User: Which surface of phosphoheptose isomerase does this nanobody cover?

The target sequence is MKVYVDIDETICFYEGERYYPFAIPNKENIAKINKLYDEGHQITYWTARGTVTKIDWLSITKKQLNKWGCKFHHLSVGKKPAYDLLICDKTKRIEEI

The starting nanobody is QVQLVESGGGLVQAGGSLRLSCAASGRLSSNYIFGWFRQAPGKEREIVGAINYSGSATYYADSVRGRVTISRDYAQNTVYLQMNSLKPEDTAVYYCAAGDVTYLVDVDDDEYYKYWGQGTQVTVSS

Predicted structure:
Amino acid sequence: MKVYVDIDETICFYEGERYYPFAIPNKENIAKINKLYDEGHQITYWTARGTVTKIDWLSITKKQLNKWGCKFHHLSVGKKPAYDLLICDKTKRIEEI
Amino acid sequence: QVQLVESGGGLVQAGGSLRLSCAASGRLSSNYIFGWFRQAPGKEREIVGAINYSGSATYYADSVRGRVTISRDYAQNTVYLQMNSLKPEDTAVYYCAAGDVTYLVDVDDDEYYKYWGQGTQVTVSS
């Protein structure tokens, strides 16, 4: 199955204001996604980091995912729309898995 | 050009508190973060924590989480490290550093910080 996974507030969190260099990994949620990877699903991490600001967050995001032990096939940075709510027939919250 | 100068180090009893200061001179862009690092004798330099340019976000190493607070005074261009519940294992030289997050990928990796202070000694006695 082709699975798109958000990063911020999904596999990492913040102790205050969101600031990507200070993201703290959610090890339990990372393990859930790694299990999907190990079951043969195609994992793409997909983030709105840099969509608005034009700052290139690809390098830091890739290193963070590697440092945190995230398993994935693809990483897409700065191409996800910034939105407050997504209404869709093909979504799950990280808590549901 | 930026220069960083630490102060406030000294001898303190275990369980005590100490506040370190890092005075910055010169101008940094809003892309910079400030980090506090420490190096105990015979050990590698390790992060204590960091604060972003605006002061709105902080990061703390697991070993000190809950015991330290980093803050910034914009009027004096100074970054503070408040340390509480000090332990003998906190004995180290403490360094202030600044790095540009444009290419910084690891807040705890000292190679990405461009500017460094000379360090201030903190000694925690039992």
């Amino acid at each position: 199955m082709k699975v798109y996974v958000d990063i911020d507030e999904t596999i990492c969190f913040y102790e205050g204001e969101r600031y990507y260099p200070f993201a703290i990994p959610n090890k339990e949620n990372i393990a859930k996604i790694n299990k999907l990877y190990d079951e043969g699903h195609q994992i793409t991490y997909w983030t709105a980091r840099g969509t608005v600001t034009k700052i290139d967050w690809l390098s830091i995001t890739k290193k963070q995912l590697n440092k945190w032990g995230c398993k994935f096939h693809h990483l897409s940075v700065g191409k996800k729309p910034a939105y407050d709510l997504l209404i869709c027939d093909k979504t799950k919250r990280i808590e549901e898995i | 050009q930026v220069q960083l100068v630490e102060s406030g180090g000294g001898l303190v009893q275990a369980g005590g508190s100490l506040r370190l200061s890092c005075a910055a001179s010169g101008r940094l862009s809003s892309n910079y973060i400030f980090g506090w690092f420490r190096q105990a004798p015979g050990k590698e330099r390790e992060i204590v924590g960091a604060i972003n340019y605006s002061g709105s976000a902080t990061y703390y190493a697991d070993s000190v989480r809950g015991r330290v607070t980093i803050s910034r005074d914009y009027a004096q261009n100074t970054v503070y490290l408040q340390m509480n519940s000090l332990k003998p294992e906190d004995t180290a030289v403490y360094y202030c550093a600044a790095g540009d997050v444009t290419y910084l990928v690891d807040v705890d990796d000292d190679e990405y910080y461009k500017y460094w202070g000379q360090g201030t000694q903190v000694t925690v006695s039992s």

Reply: It covers a loop stretch carrying the target's E15, E17, Y19 and F22, and a helical face carrying K63 and K67. The binder's I33 in CDR1 and several CDR2 residues surround the aromatic pair, while CDR3 reaches both F22 and the lysines. Numbering is sequential along each chain, not an antibody scheme. All structures and binding effects described here come from prediction rather than measurement.

User: What does I51H+S56I+V107A do?

Reply: It ranks lower than the starting design, which remains the incumbent. Originally, S56 in CDR2 hydrogen-bonds to target E17, while I51 grazes target F22 and V107 in CDR3 rests against it. Isoleucine cannot make that hydrogen bond and alanine offers less surface, but without a reliable pose these explanations are tentative.

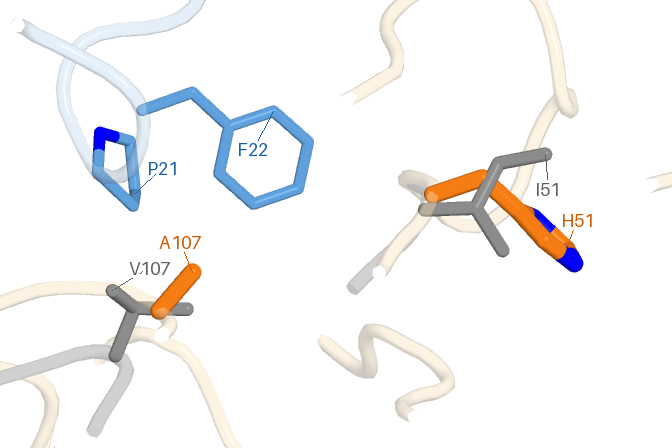
V107A and I51H near target P21 and F22, with old side chains gray, new ones orange and target residues blue. The close-ups each come from a single predicted structure, whose polar contacts are dashed; some don't hold up in repeat predictions, and the text doesn't count them.

User: And N52F+Y59F+V105I?

Reply: Predicted binding is greatly reduced. In the incumbent, N52 touches target Y19 and F22, the binder's Y59 meets F22, and V105 meets target K63. Phenylalanine may crowd position 52, though the variant's placement is too uncertain to tell.

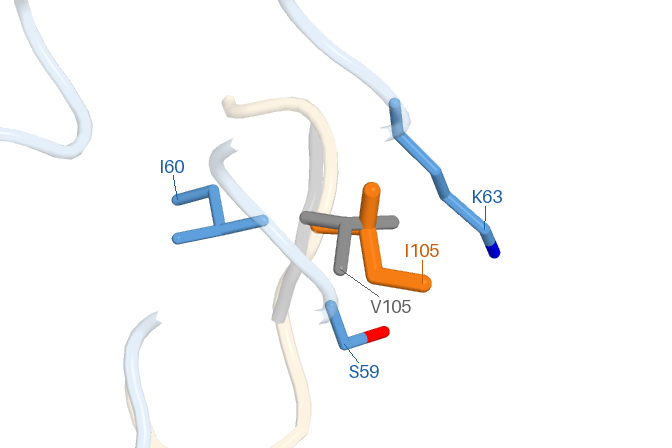
V105I, laid onto the earlier pose, near target S59, I60 and K63.

User: How about S56R+L104D?

Reply: It ranks higher and becomes the incumbent. R56 replaces serine's hydrogen bond to target E17 with a salt bridge. In CDR3, L104 only brushes target I60, whereas D104 hydrogen-bonds to target S59 and makes a backbone hydrogen bond with K63. Both new side chains suit their polar surroundings, so either could contribute.

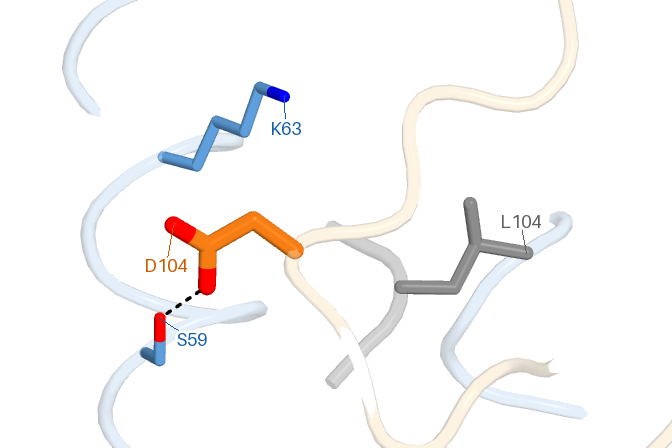
L104D beside target S59 and K63.

User: What happens with N52S+Y103F+D106E?

Reply: This variant is predicted to diminish binding. S52 keeps target Y19 but loses F22, and E106 gives up aspartate's salt bridge to target K67, suggesting that reach matters as well as charge. Neither ring at 103 engages the target consistently.

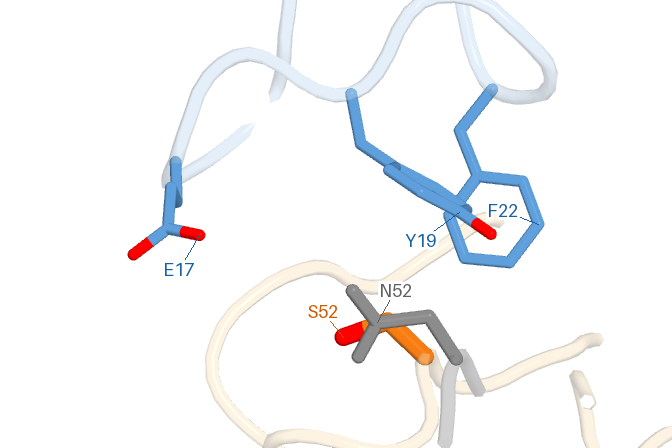
N52S with target E17, Y19 and F22.

User: And D104Y+D106V+V107T?

Reply: It ranks lower. Y104 lies against target S59 and K63 without aspartate's hydrogen bonds, and V106 cannot pair with target K67. T107 keeps target F22 and adds a hydrogen bond to the P21 backbone, apparently too little to offset removing the acids.

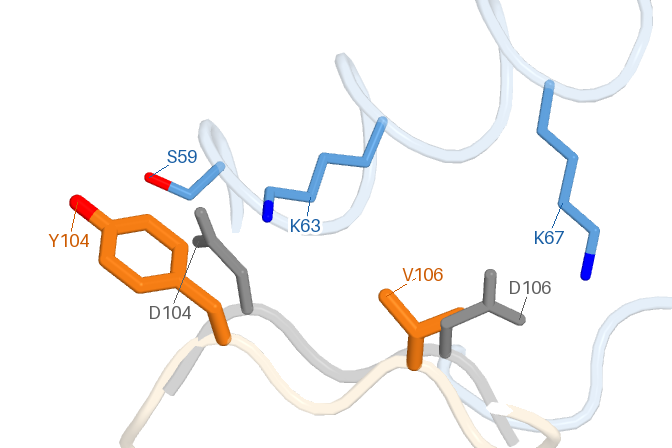
D104Y and D106V near target S59, K63 and K67.

User: What about N52D+T58D+D104S?

Reply: Predicted binding is reduced. D52 retains target Y19 and F22, and position 58 stays marginal, but S104 loses the hydrogen bonds to target S59 and K63. The new CDR2 acids may also be unwelcome near the target's glutamates.

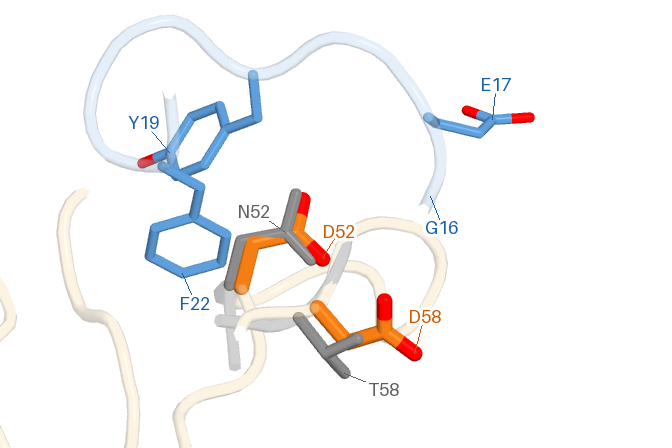
N52D and T58D with target G16, E17, Y19 and F22.

User: How does A50R+D104M fare?

Reply: It ranks lower. M104 merely skims target K63, without aspartate's hydrogen bonds. R50 in CDR2 still touches target F22, but the binder's Y59 and V107 lose that ring, and framework R65 no longer rests against target E15. Arginine may be too bulky for alanine's place.

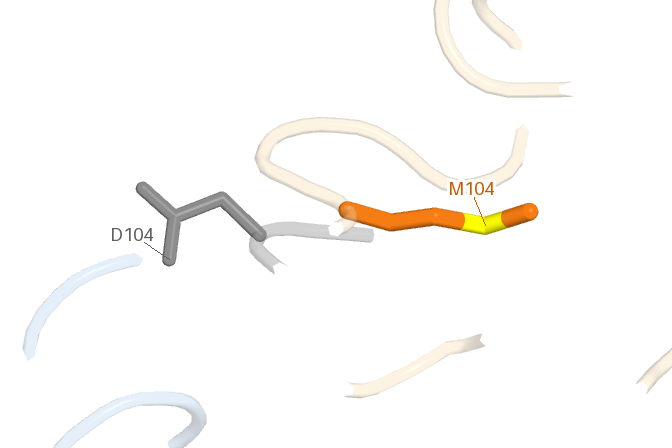
D104M, with the old binder laid onto the new pose and no target residue close enough to draw.

User: And I51L+Y59D+D108S?

Reply: It ranks far lower, with no trustworthy pose. The incumbent's Y59 covers target F22 and I24, its D108 in CDR3 pairs with target K67, and I51 is peripheral. Removing both a ring and a charge plausibly undermines both patches.

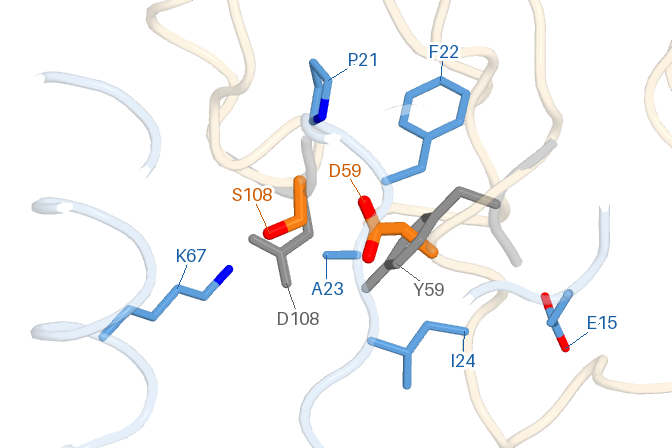
Y59D and D108S, laid onto the earlier pose, with target E15, P21, F22, A23, I24 and K67.

User: What does Y59D+D104S+D108N give?

Reply: It is predicted to diminish binding. D59 keeps target F22 but not I24, and the binder's N52 also loses F22. S104 drops the hydrogen bonds to target S59 and K63, while neutral N108 cannot form the K67 salt bridge. Any of these losses could matter.

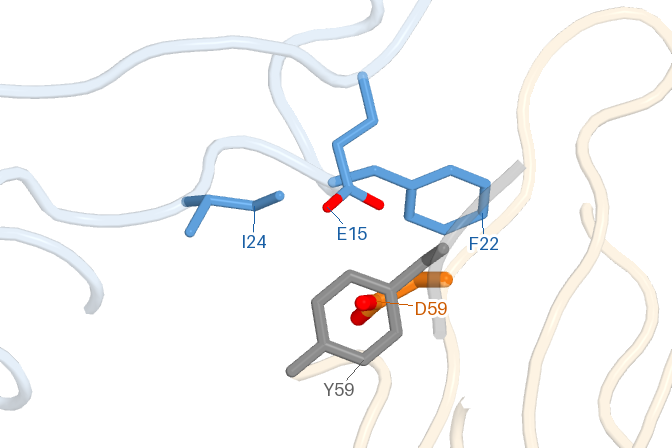
Y59D near target E15, F22 and I24.

User: And Y103R+D106K?

Reply: The pair ranks lower. K106 puts a positive charge where aspartate pairs with target K67, so repulsion is plausible. The binder's D104 also loses its hydrogen bonds to target S59 and K63. R103, like tyrosine, finds no lasting partner.

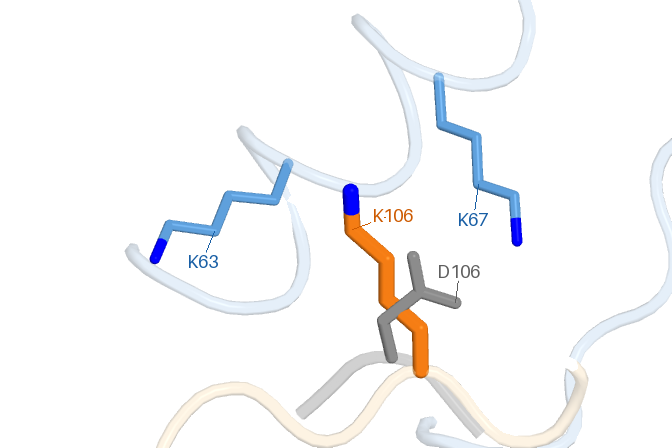
D106K beside target K63 and K67.

User: How about R56L+D106S?

Reply: Predicted binding is reduced. L56 still touches target E17 and S106 hydrogen-bonds to target K67, but neither keeps its predecessor's salt bridge. Contact without complementary charge seems a poor trade at one or both sites.

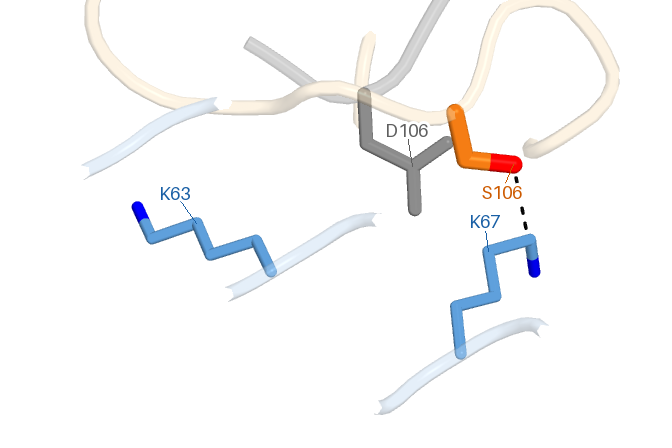
D106S with target K63 and K67.

User: What comes of V105L+V107P?

Reply: Predicted binding is essentially unchanged, so the incumbent stays. P107 keeps target F22, while L105 retains target P21 but loses I60. CDR2 gains hydrogen bonds to the target backbone at E15 and E17, and the binder's D62 pairs with target K27. Against that, binder I33 loses Y19 and D104 loses S59, so the changes may cancel.

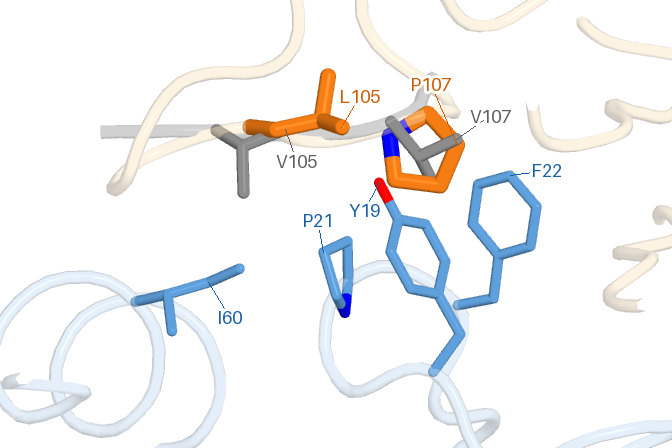
V105L and V107P among target Y19, P21, F22 and I60.

User: And I51D+S54P+Y59F?

Reply: It ranks lower. F59 preserves tyrosine's contacts with target F22 and I24, D51 stays marginal, and P54 loses a faint touch on target E17. Despite gains elsewhere, including binder D62 pairing with target K27, D104 loses target S59 and D106 sits less snugly against K67. The new acid or proline might distort CDR2, but the contacts don't settle it.

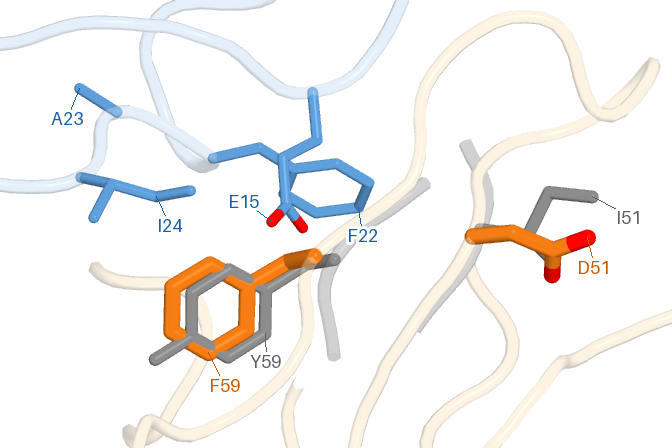
Y59F and I51D with target E15, F22, A23 and I24.

User: What about R56N+Y103R+D108E?

Reply: Predicted binding is improved, making this the incumbent. N56 hydrogen-bonds to target E17 in place of the salt bridge, E108 preserves the pairing with target K67, and R103 has no stable contact. Glutamate's extra reach may suit 108, though the contacts don't explain the gain.

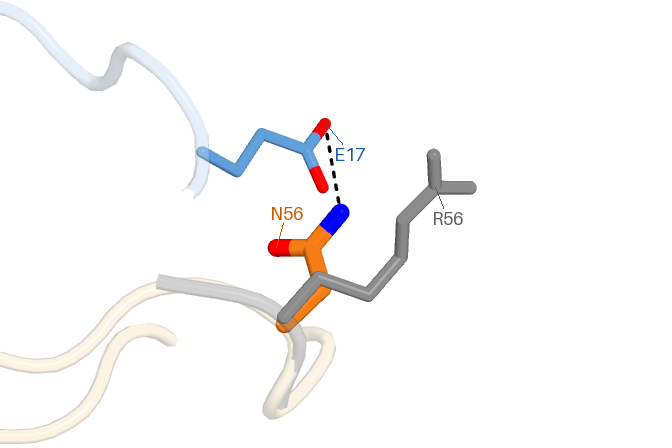
R56N beside target E17.

User: And I51R+T58N+V107I?

Reply: It ranks lower. Positions 51 and 58 remain at the fringe of target F22, and I107 touches the ring as valine does. The binder's D106 loses contact with target K63, yet backbone hydrogen bonds to target E17 and I60 appear, leaving no clear cause.

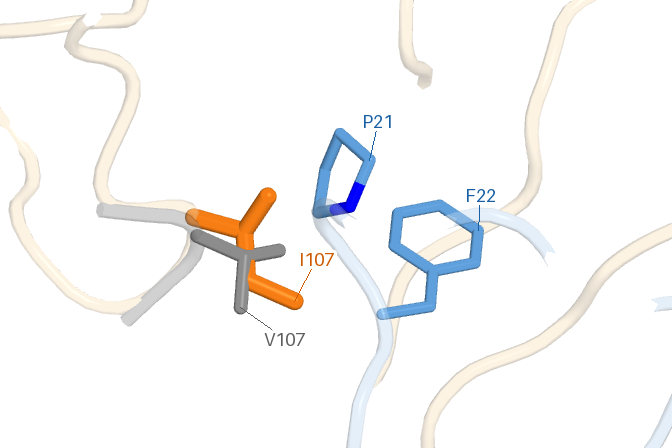
V107I near target P21 and F22.

User: How does R103S+V105M do?

Reply: It is predicted to diminish binding. V105 nestles against target P21 and I60, whereas M105 here only grazes I60 and K63. S103 gains a backbone hydrogen bond to I60, and the binder's Y112 hydrogen-bonds to K63. Looser packing may outweigh those gains in this combination.

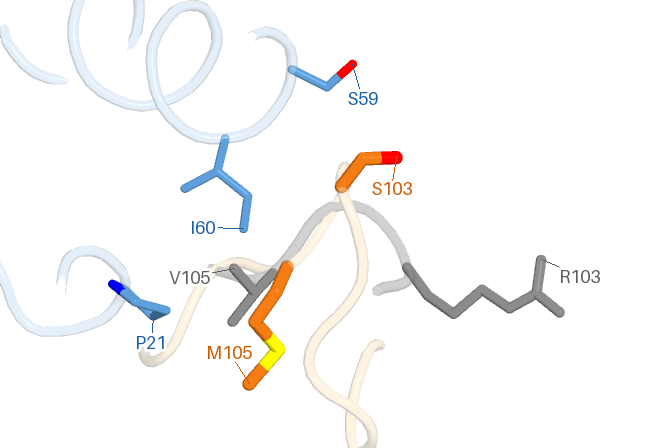
V105M and R103S with target P21, S59 and I60.

User: And I51L+N56K+T58M?

Reply: It ranks far lower and cannot be placed reliably. The incumbent's N56 hydrogen-bonds to target E17, while I51 and T58 hardly reach target F22. Lysine could in principle pair with E17, so altered CDR2 shape is one possible cause.

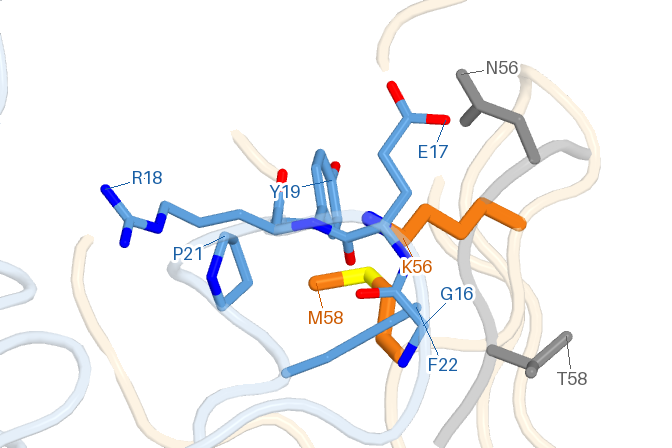
T58M and N56K, laid onto the earlier pose, with target G16, E17, R18, Y19, P21 and F22.

User: What does Y59D+V101I+V107I do?

Reply: Predicted binding is sharply reduced. D59 again loses target I24, while I107 keeps F22 and I101 in CDR3 stays as peripheral as valine. The binder's V105 loses target P21, and D104 and D106 lose contacts with K63. Every variant with Y59D ranks lower, suggesting an acid fits this hydrophobic spot poorly.

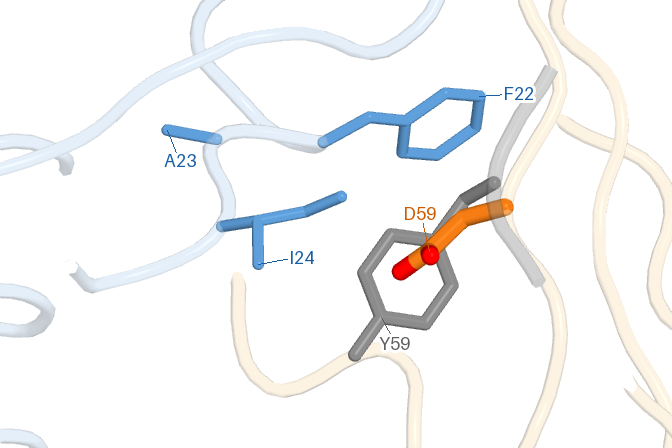
Y59D beside target F22, A23 and I24.

User: And N56R+T102S+V105M?

Reply: It ranks higher and becomes the incumbent. R56 lies against target E17 without asparagine's hydrogen bond, and position 102 stays out of steady contact. M105 holds target I60 but leaves P21, which the binder's V101 now covers. Y112 gains a hydrogen bond and packing with target K63, while D104 loses its backbone bond there. CDR3 may settle better overall; since V105M also appears in a lower-ranked variant, context seems to matter.

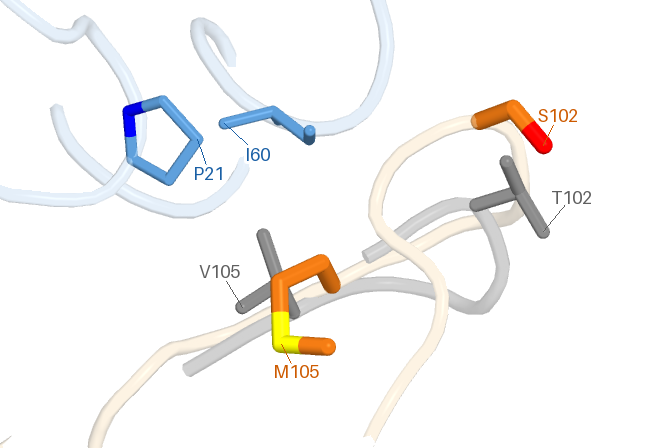
V105M and T102S near target P21 and I60.

User: Which design is best overall?

Reply: This incumbent, carrying S56R+T102S+Y103R+L104D+V105M+D108E, ranks far higher than the start, with moderate confidence in its predicted interface.

Its sequence is QVQLVESGGGLVQAGGSLRLSCAASGRLSSNYIFGWFRQAPGKEREIVGAINYSGRATYYADSVRGRVTISRDYAQNTVYLQMNSLKPEDTAVYYCAAGDVSRDMDVEDDEYYKYWGQGTQVTVSS

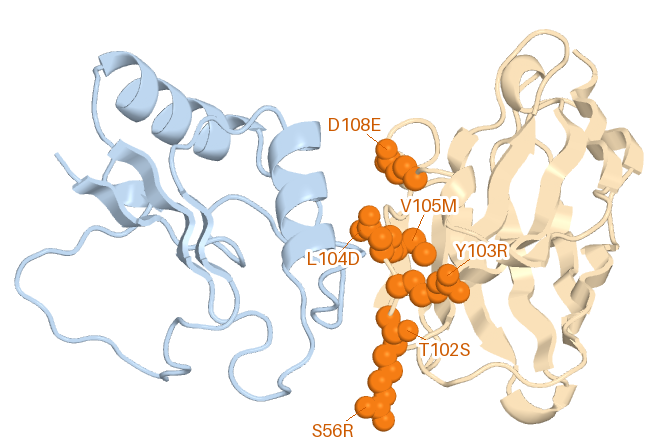
The final complex, with the target pale blue, the binder pale orange and side chains that differ from the start as orange spheres.

User: What does this target want from a binder?

Reply: The predictions favor close packing around its aromatic loop and acids facing its helical lysines, although no substitution is tested alone.

Around target Y19 and F22, they favor keeping the binder's I33, N52 and A57, a small A50, an aromatic residue at 59 that also reaches I24, and a compact nonpolar residue at 107. Valine or methionine at 105 can cover target I60. Arginine or asparagine at 56 suits target E17, and framework R65 pairs with E15.

On the helical face, they favor D104 for target S59 and K63, Y112 for K63, and aspartate at 106 with either acid at 108 for K67.

They disfavor removing those acids, reversing the charge at 106, placing aspartate at 59 or adding bulk at 50. Every variant replacing I51 also ranks lower, so it seems worth keeping despite its slight contact.